# Shaping an antibody against a DUF952 protein

The target is a DUF952 domain-containing protein from Balneolaceae, possibly a single domain of it.

Target sequence: MQEDLIFHAVSRRKWTRLNKNGQFTPEDFEEEGKIQCAVPDKLQEYLNTHFKDRKNLILLVIDVSRLATNIRKSKENGYIYLKDPINIDAILDKIRIDSNEKGEFDLSVKSFT

The binder is an antibody Fv, made of VH and VL domains.

Starting sequences: VH: QVQLQESGPGLVKPSETLSLTCTVSGSSLNDYGVHWVRQPPGKGLEGLGVINKDGKTLYNSALMSRVTISKDNSKSQVSLKMSSLTAADTAVYYCARNLGHSRMDVWGQGTTVTVSS VL: DIQMTQSPSSLSASLGDRVTISCSASQGILVLLNWYQQKPDGTVKLLIYYANRLQSGVPSRFSGSGSGTDYTLTISSLQPEDIATYYCQQGYDYPLTFGGGTKLEIK

Computed backbone of the complex, before any changes:
Amino acid sequence: MQEDLIFHAVSRRKWTRLNKNGQFTPEDFEEEGKIQCAVPDKLQEYLNTHFKDRKNLILLVIDVSRLATNIRKSKENGYIYLKDPINIDAILDKIRIDSNEKGEFDLSVKSFT
Amino acid sequence: QVQLQESGPGLVKPSETLSLTCTVSGSSLNDYGVHWVRQPPGKGLEGLGVINKDGKTLYNSALMSRVTISKDNSKSQVSLKMSSLTAADTAVYYCARNLGHSRMDVWGQGTTVTVSS
Amino acid sequence: DIQMTQSPSSLSASLGDRVTISCSASQGILVLLNWYQQKPDGTVKLLIYYANRLQSGVPSRFSGSGSGTDYTLTISSLQPEDIATYYCQQGYDYPLTFGGGTKLEIK
């Protein structure tokens, strides 16, 4: 297990609605069967690929050591996928983020592992 | 148990090059990076740079022209070289193991370096 | 560079007091905020990582909180061995930067 910190973005409205019974279940989880998360060095790509122009997002900062599910790293794109809803007690923080005037996120973790 | 130990000269002259060694035991340099941090007398901590498990480096931008960090995995040693020393480089120098994203979970005891004529 | 502003620069408190130390970053750092304890003999230990995670072996009287730019280290009941200087450090971007330190004394 190499990754200890991962991220997931969701709208503030969906966070409020889908956070129940100690879990967060993304809206499209039933159709996709997995939850996409980004490791720190993929965070900016993740946001700008999937959330361009978006406002009022919540960035979930997730402690992998507290997750009730195992993570799987995709060989194809380097993202992390969870097969179960996110237990709330694995969430270190919920940070409000908005795209900038160019519709982009300037949110990059440049530290090494 | 992981231990880091700094070694090198305690006294160096201005304009010369500082050479310090961090010896790591109980942990593999193939698995963890190492930071160098210094503390001038009566002042706070200042990060100098890091070398990761793959041998890649990042430096403090204010010092990068004078600082080189390298390692020898077979000897479990990380080296710090700093050129063009001045009195402002007088400090205690620490090495520390990197864990996760830039936290320093195990520190050496520190070695005092004095830059004086 | 991300500036880390720590306050107070020094603090004197009685045994058993609740002590709070503040750390402010010049920009958001995604809870990539660590706290270190430096004892008078110069030894340095990691106390808290990722803003609120207690490092293994650190007494539970230490806790951290905060998000965005503003972070806090709390000692719930001050003990004699807590005499030290405390530093915050951001792990978000290079160069990694530390706060100016808070020297804690027991009166």

The site spans strand residues such as Leu5 and Leu92, the loop residue Asp4, and the tail from Leu107 to Thr113. Antibody residues are marked VH or VL, and unmarked ones are the target's. Numbering runs sequentially along each chain, following no antibody scheme.

Every structure and outcome here is a model's prediction, untested by experiment. Each mutant is made from, and compared with, the best design so far, called the template.

## 1. VH position 101

Tighter or looser binding with threonine in place of VH His101?

Result: Tighter, by prediction. In CDR-H3, histidine lies against Pro40 and Thr113 and hydrogen-bonds to Ser111. Threonine instead bonds to Asp4 through both backbone and side chain, and a small hydroxyl-bearing residue probably suits that carboxylate. VH Asn52 and VH Lys53 also reach Thr113, while VL Leu30 leaves Phe7 and VL Asp93 leaves Lys110. This mutant becomes the template.

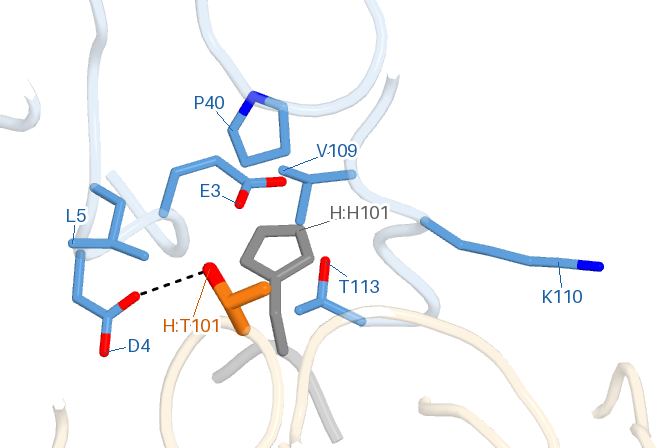
Threonine in place of VH His101 near Asp4, Pro40 and Thr113, with the old side chain gray, the new one orange and target residues blue. Only one of the repeated predictions is pictured each time, with dashes for its possible hydrogen bonds; a bond that most other predictions lack is treated as absent in the text.

## 2. VH position 100

What does glutamate in place of VH Gly100 do to binding?

Result: Predicted binding weakens. Glycine only grazes Gln2, Asp4 and Thr113. Glutamate rests on Thr113 but brings a negative charge close to Asp4, and VH Thr101 loses both its hydrogen bonds there. Repulsion, added bulk or both may unsettle the loop.

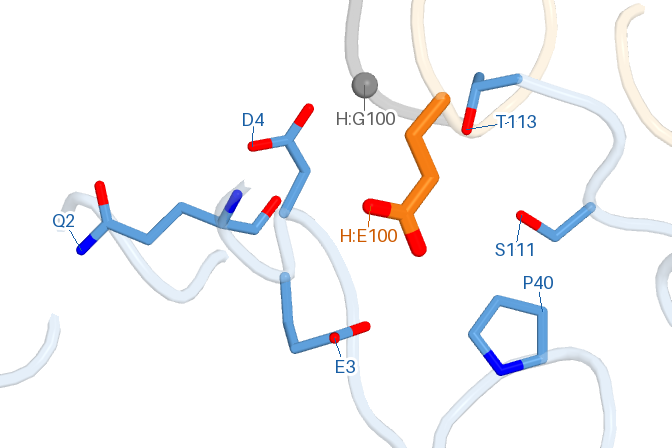
Glutamate in place of VH Gly100, with Gln2, Asp4 and Thr113.

## 3. VH position 31

Is binding stronger or weaker with threonine in place of VH Asp31?

Result: Neither; the predictions are about equal. Both residues merely brush Gln2 from CDR-H1, so the charge at this fringe position seems to matter little. The template stays.

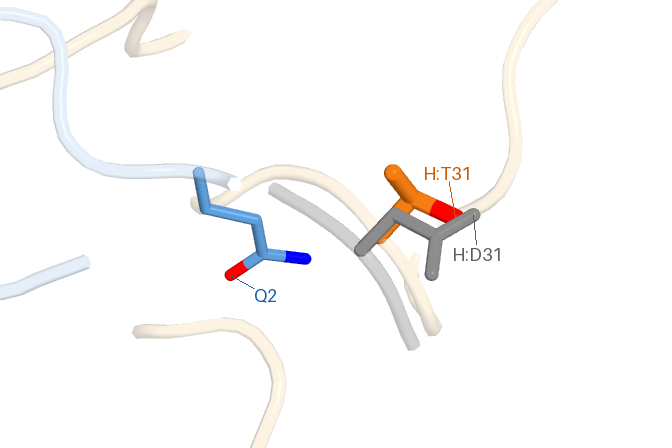
Threonine in place of VH Asp31, beside Gln2.

## 4. VL position 94

Will the mutant with aspartate in place of VL Tyr94 bind worse?

Result: Yes, far worse in the prediction. The CDR-L3 tyrosine lies against Lys110 and Phe112. With aspartate, no reliable bound arrangement emerges, so its contacts are unknown. A short, charged side chain is presumably a poor partner for Phe112, even with a lysine nearby.

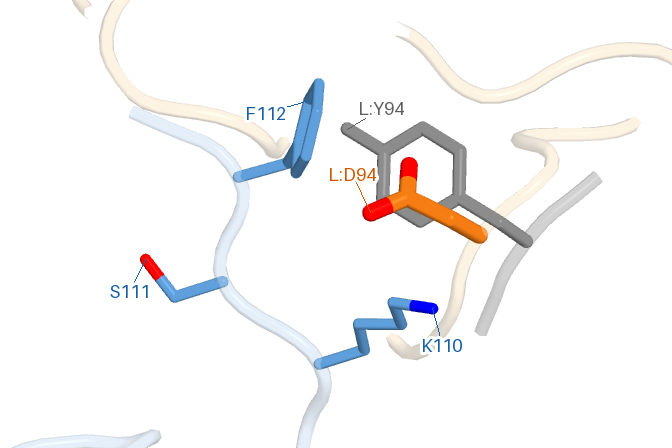
Aspartate in place of VL Tyr94, laid onto the template's pose near Lys110, Ser111 and Phe112.

## 5. VL position 50

Is tryptophan in place of VL Tyr50 a good or bad idea for binding?

Result: A good idea; predicted affinity rises. Tyrosine in CDR-L2 hydrogen-bonds to Asp4 and touches Asp4, Leu5 and Leu92. Tryptophan gives up the bond but covers all three plus Asp63, and its broader ring probably repays the loss. VH Thr101 also gains contact with Leu5, and VH Ser102 bonds to the Ser111 backbone. The replacement joins the template.

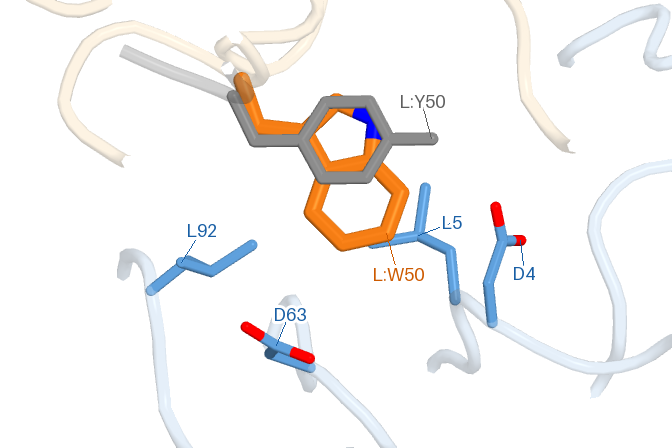
Tryptophan in place of VL Tyr50, among Asp4, Leu5, Asp63 and Leu92.

## 6. VL position 92

Tighter or looser binding with arginine in place of VL Tyr92?

Result: Much tighter, by prediction. Like tyrosine, arginine hydrogen-bonds to the Ser108 backbone, touches Val109 and pairs its own backbone with that of Lys110. It no longer leans on Ser108, and VL Leu30 loses a contact with Leu59. These contacts do not explain so large a gain. The replacement is carried forward.

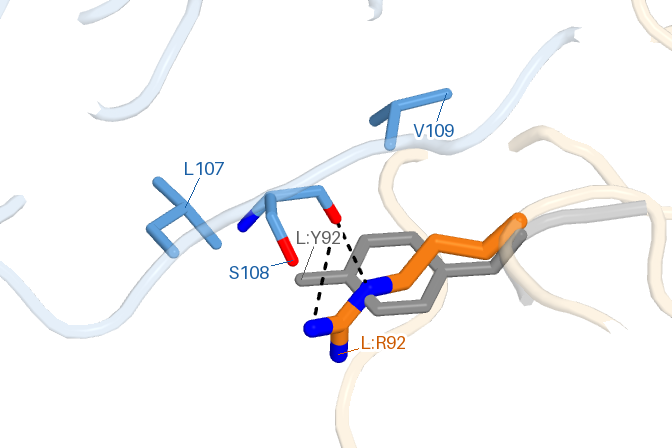
Arginine in place of VL Tyr92, alongside Leu107, Ser108 and Val109.

## 7. VH position 99

What does tryptophan in place of VH Leu99 do to binding?

Result: Predicted binding is essentially unchanged. Leucine has no lasting contact with the target, while tryptophan reaches Met1. A chain end is often mobile, which may be why touching it earns little. Leucine stays.

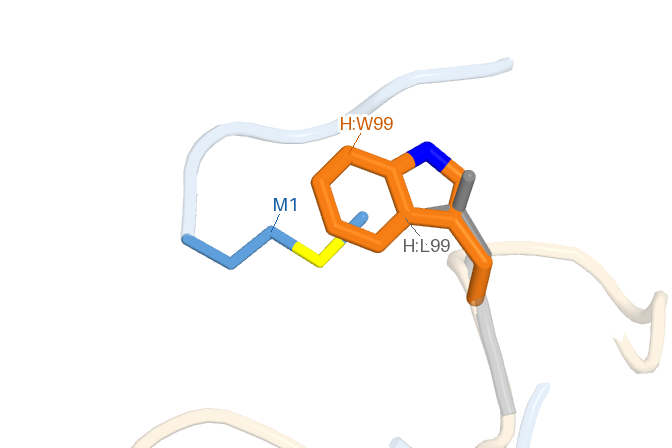
Tryptophan in place of VH Leu99, next to Met1.

## 8. VL position 52

Is binding stronger or weaker with threonine in place of VL Asn52?

Result: Neither; it is computed to be about equal. Asparagine skims Leu92, and threonine makes no persistent contact, so there is apparently little to lose. Elsewhere, VH Lys53 settles against Thr113. The template is unchanged.

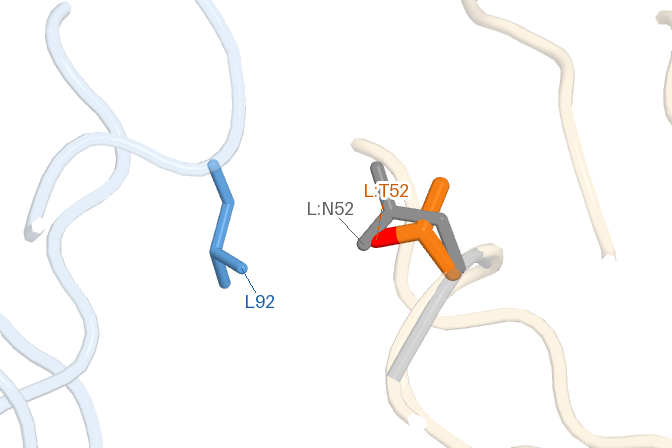
Threonine in place of VL Asn52, near Leu92.

## 9. VH position 99

Will the mutant with arginine in place of VH Leu99 bind worse?

Result: No, it is expected to bind about equally. Neither residue holds on to the target. VH Lys53 gains packing and a backbone bond with Thr113, while VH Thr101 loses its side-chain bond to Asp4. Position 99 of VH seems to accept very different chemistries, and leucine remains.

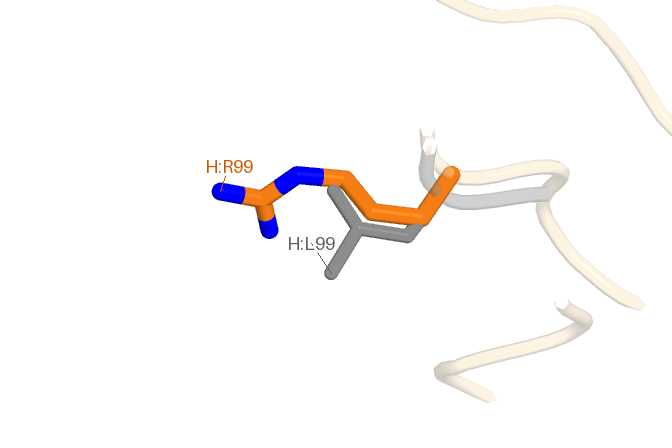
Arginine in place of VH Leu99, with no target residue close enough to be drawn.

## 10. VH position 101

Is glutamine in place of VH Thr101 a good or bad idea for binding?

Result: A bad idea; predicted binding drops. Glutamine keeps contact with Leu5 and Ser111, reaches Pro40 and bonds to the Lys110 backbone. However, both hydrogen bonds to Asp4 disappear, as does the bond from VH Ser102 to Ser111. Like histidine, glutamine extends toward Pro40, suggesting that the shorter threonine is better placed to engage Asp4.

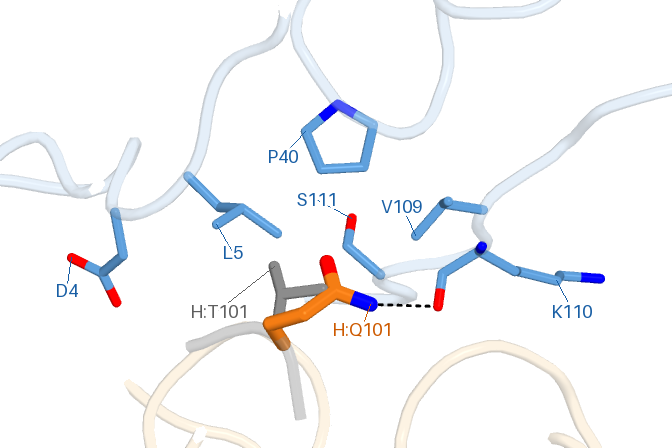
Glutamine in place of VH Thr101, with Asp4, Leu5, Pro40, Lys110 and Ser111.

## 11. VL position 30

Tighter or looser binding with threonine in place of VL Leu30?

Result: Looser, by prediction. In the template, this CDR-L1 leucine spans Ile95 and Leu107. Threonine touches only Ile95, and is probably too short and polar to cover the hydrophobic patch.

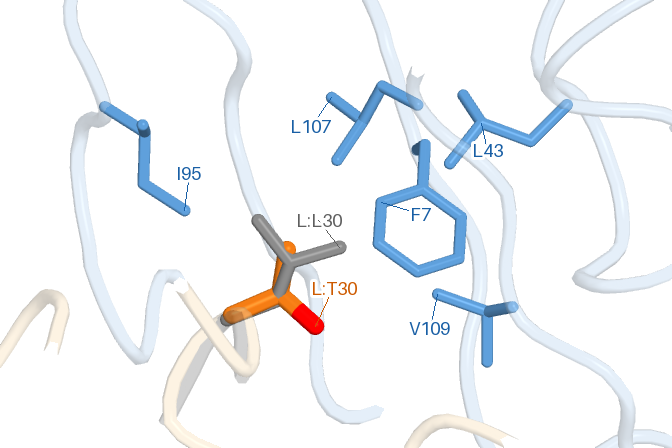
Threonine in place of VL Leu30, facing Phe7, Ile95 and Leu107.

## 12. VL position 94

What does phenylalanine in place of VL Tyr94 do to binding?

Result: Very little, according to the model. The ring stays on Phe112 but leaves Lys110. Contacts around the tail reshuffle: VH Lys53 and VH Asn98 gain backbone partners, while VH Asn52, VH Lys56 and VH Ser102 each lose a contact. Together with the aspartate mutant, this suggests that the ring matters more than its hydroxyl. Tyrosine is retained.

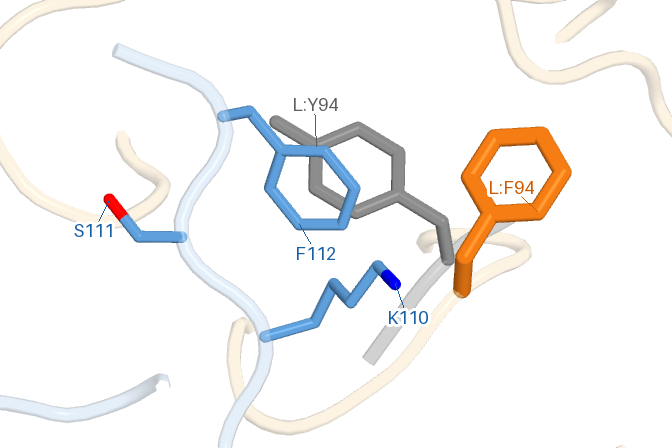
Phenylalanine in place of VL Tyr94, with Lys110, Ser111 and Phe112.

## 13. VL position 32

Is binding stronger or weaker with aspartate in place of VL Leu32?

Result: Far weaker, in the prediction. Leucine sits against Leu5 and Val109, bridging a strand and the tail. The model cannot place the aspartate mutant with confidence. Burying a carboxylate between these hydrophobic side chains would likely cost its bound water and offer nothing in return.

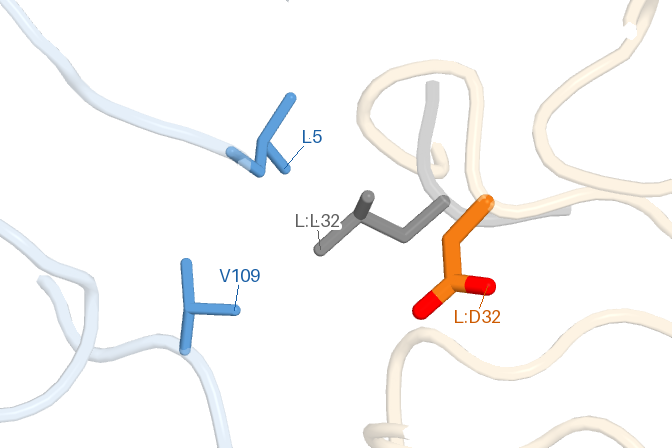
Aspartate in place of VL Leu32, with Leu5 and Val109.

## 14. VL position 30

Will the mutant with lysine in place of VL Leu30 bind worse?

Result: Yes, it is predicted to bind far worse. Leucine rests on Ile95 and Leu107, whereas the lysine mutant yields no trustworthy complex. Lysine has the length that threonine lacks, so the patch seems to need nonpolar character and to tolerate a charge especially poorly.

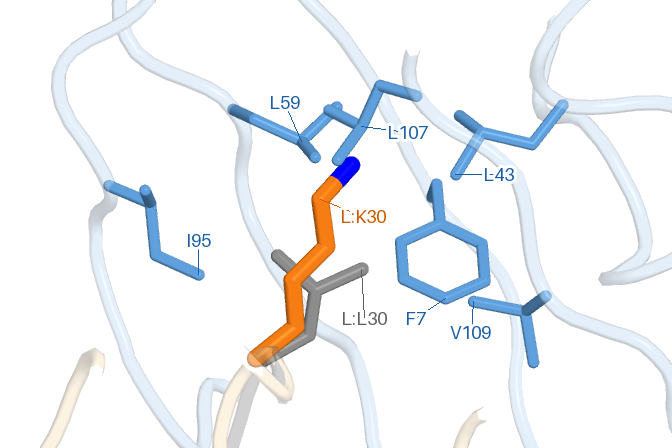
Lysine in place of VL Leu30, laid onto the template's pose near Phe7, Ile95 and Leu107.

## 15. VH position 100

Is alanine in place of VH Gly100 a good or bad idea for binding?

Result: A bad idea; computed affinity falls. Alanine, like glycine, hardly meets the target, but its neighbors suffer. VH Thr101 loses its backbone bond to Asp4 and its contact with Ser111, and VH Ser102 loses its bond to Ser111. Since both a methyl group and glutamate disturb the loop, it probably needs glycine's small size or backbone freedom.

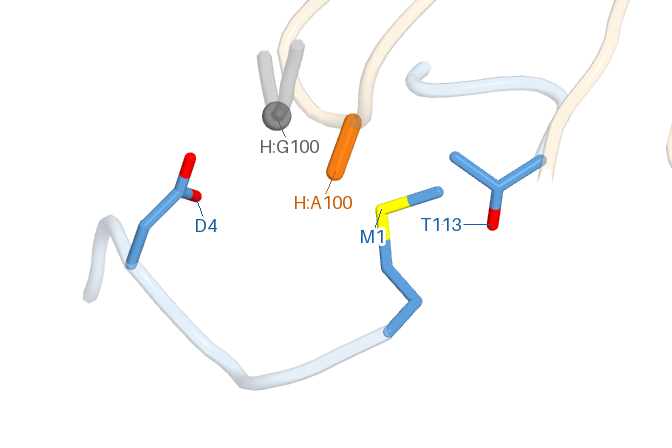
Alanine in place of VH Gly100, with Met1, Asp4 and Thr113.

## 16. VL position 92

Tighter or looser binding with lysine in place of VL Arg92?

Result: Neither, really, by prediction. Lysine reproduces the bonds to the Ser108 and Lys110 backbones and the contact with Val109. A long, flexible, positive side chain may be what counts, although neither residue forms a salt bridge with the target. Arginine stays.

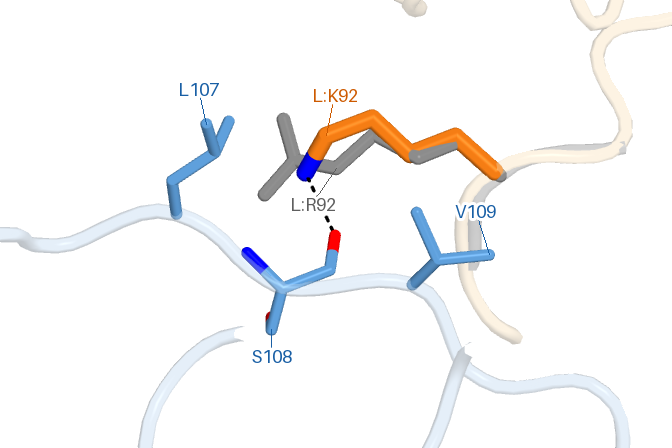
Lysine in place of VL Arg92, alongside Leu107, Ser108 and Val109.

## 17. VL position 31

What does tyrosine in place of VL Val31 do to binding?

Result: Predicted binding becomes much weaker. Both residues touch Leu92 and Asp93, so the contacts leave the drop unexplained. The ring may be too bulky for a space that suits valine.

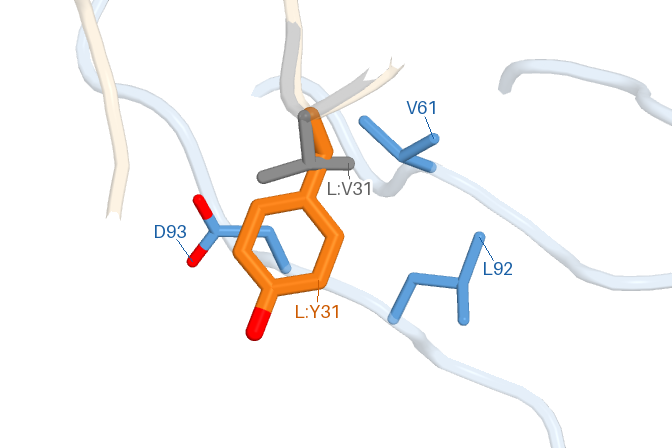
Tyrosine in place of VL Val31, with Val61, Leu92 and Asp93.

## 18. VH position 53

Is binding stronger or weaker with glutamine in place of VH Lys53?

Result: Neither; the predictions are about level. Lysine in CDR-H2 grazes Thr113, and glutamine sits more fully against it. Meanwhile VH Asn52 leaves Thr113 and VH Ser102 loses its bond to Ser111. The positive charge appears dispensable, but the template stays as it is.

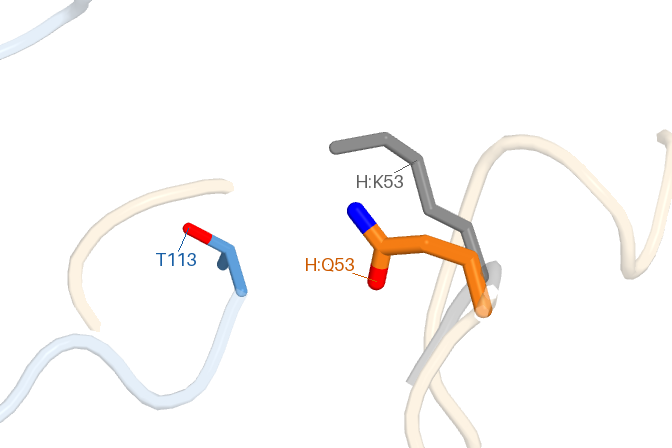
Glutamine in place of VH Lys53, beside Thr113.

## The best design

The best design has threonine in place of VH His101, tryptophan in place of VL Tyr50 and arginine in place of VL Tyr92. It is predicted to bind far better than the starting antibody, with a confidently modelled interface.

Final sequences: VH: QVQLQESGPGLVKPSETLSLTCTVSGSSLNDYGVHWVRQPPGKGLEGLGVINKDGKTLYNSALMSRVTISKDNSKSQVSLKMSSLTAADTAVYYCARNLGTSRMDVWGQGTTVTVSS VL: DIQMTQSPSSLSASLGDRVTISCSASQGILVLLNWYQQKPDGTVKLLIYWANRLQSGVPSRFSGSGSGTDYTLTISSLQPEDIATYYCQQGRDYPLTFGGGTKLEIK

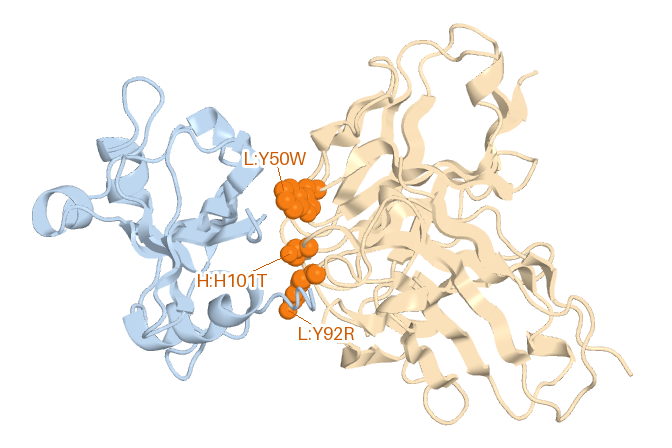
The whole final complex, with the target pale blue, the antibody pale orange and the side chains that differ from the start as orange spheres.

## What this target wants

The predictions favor nonpolar cover for the target's hydrophobic surface: leucine at VL 30 against Ile95 and Leu107, leucine at VL 32 against Leu5 and Val109, compact valine at VL 31, and broad tryptophan at VL 50 over Leu5 and Leu92.

Along the tail, they favor arginine or lysine at VL 92, bonding to the target's backbone, and an aromatic ring at VL 94 against Phe112. VH Val50, VH Asn52, VH Lys56 and VH Leu58 also surround Phe112, though no mutant tests them.

At Asp4, they favor threonine at VH 101 with glycine just before it. Salt bridges from VH Arg103 to Asp4 and from VL Arg53 to Asp63 are present at both start and finish, and are likewise untested.

The predictions argue against charged residues at VL 30, VL 32 and VL 94, a small polar residue at VL 30, a bulky ring at VL 31, a side chain at VH 100 and longer residues at VH 101. The replacements tried at the fringe positions VH 31, VH 53, VH 99 and VL 52 make little predicted difference.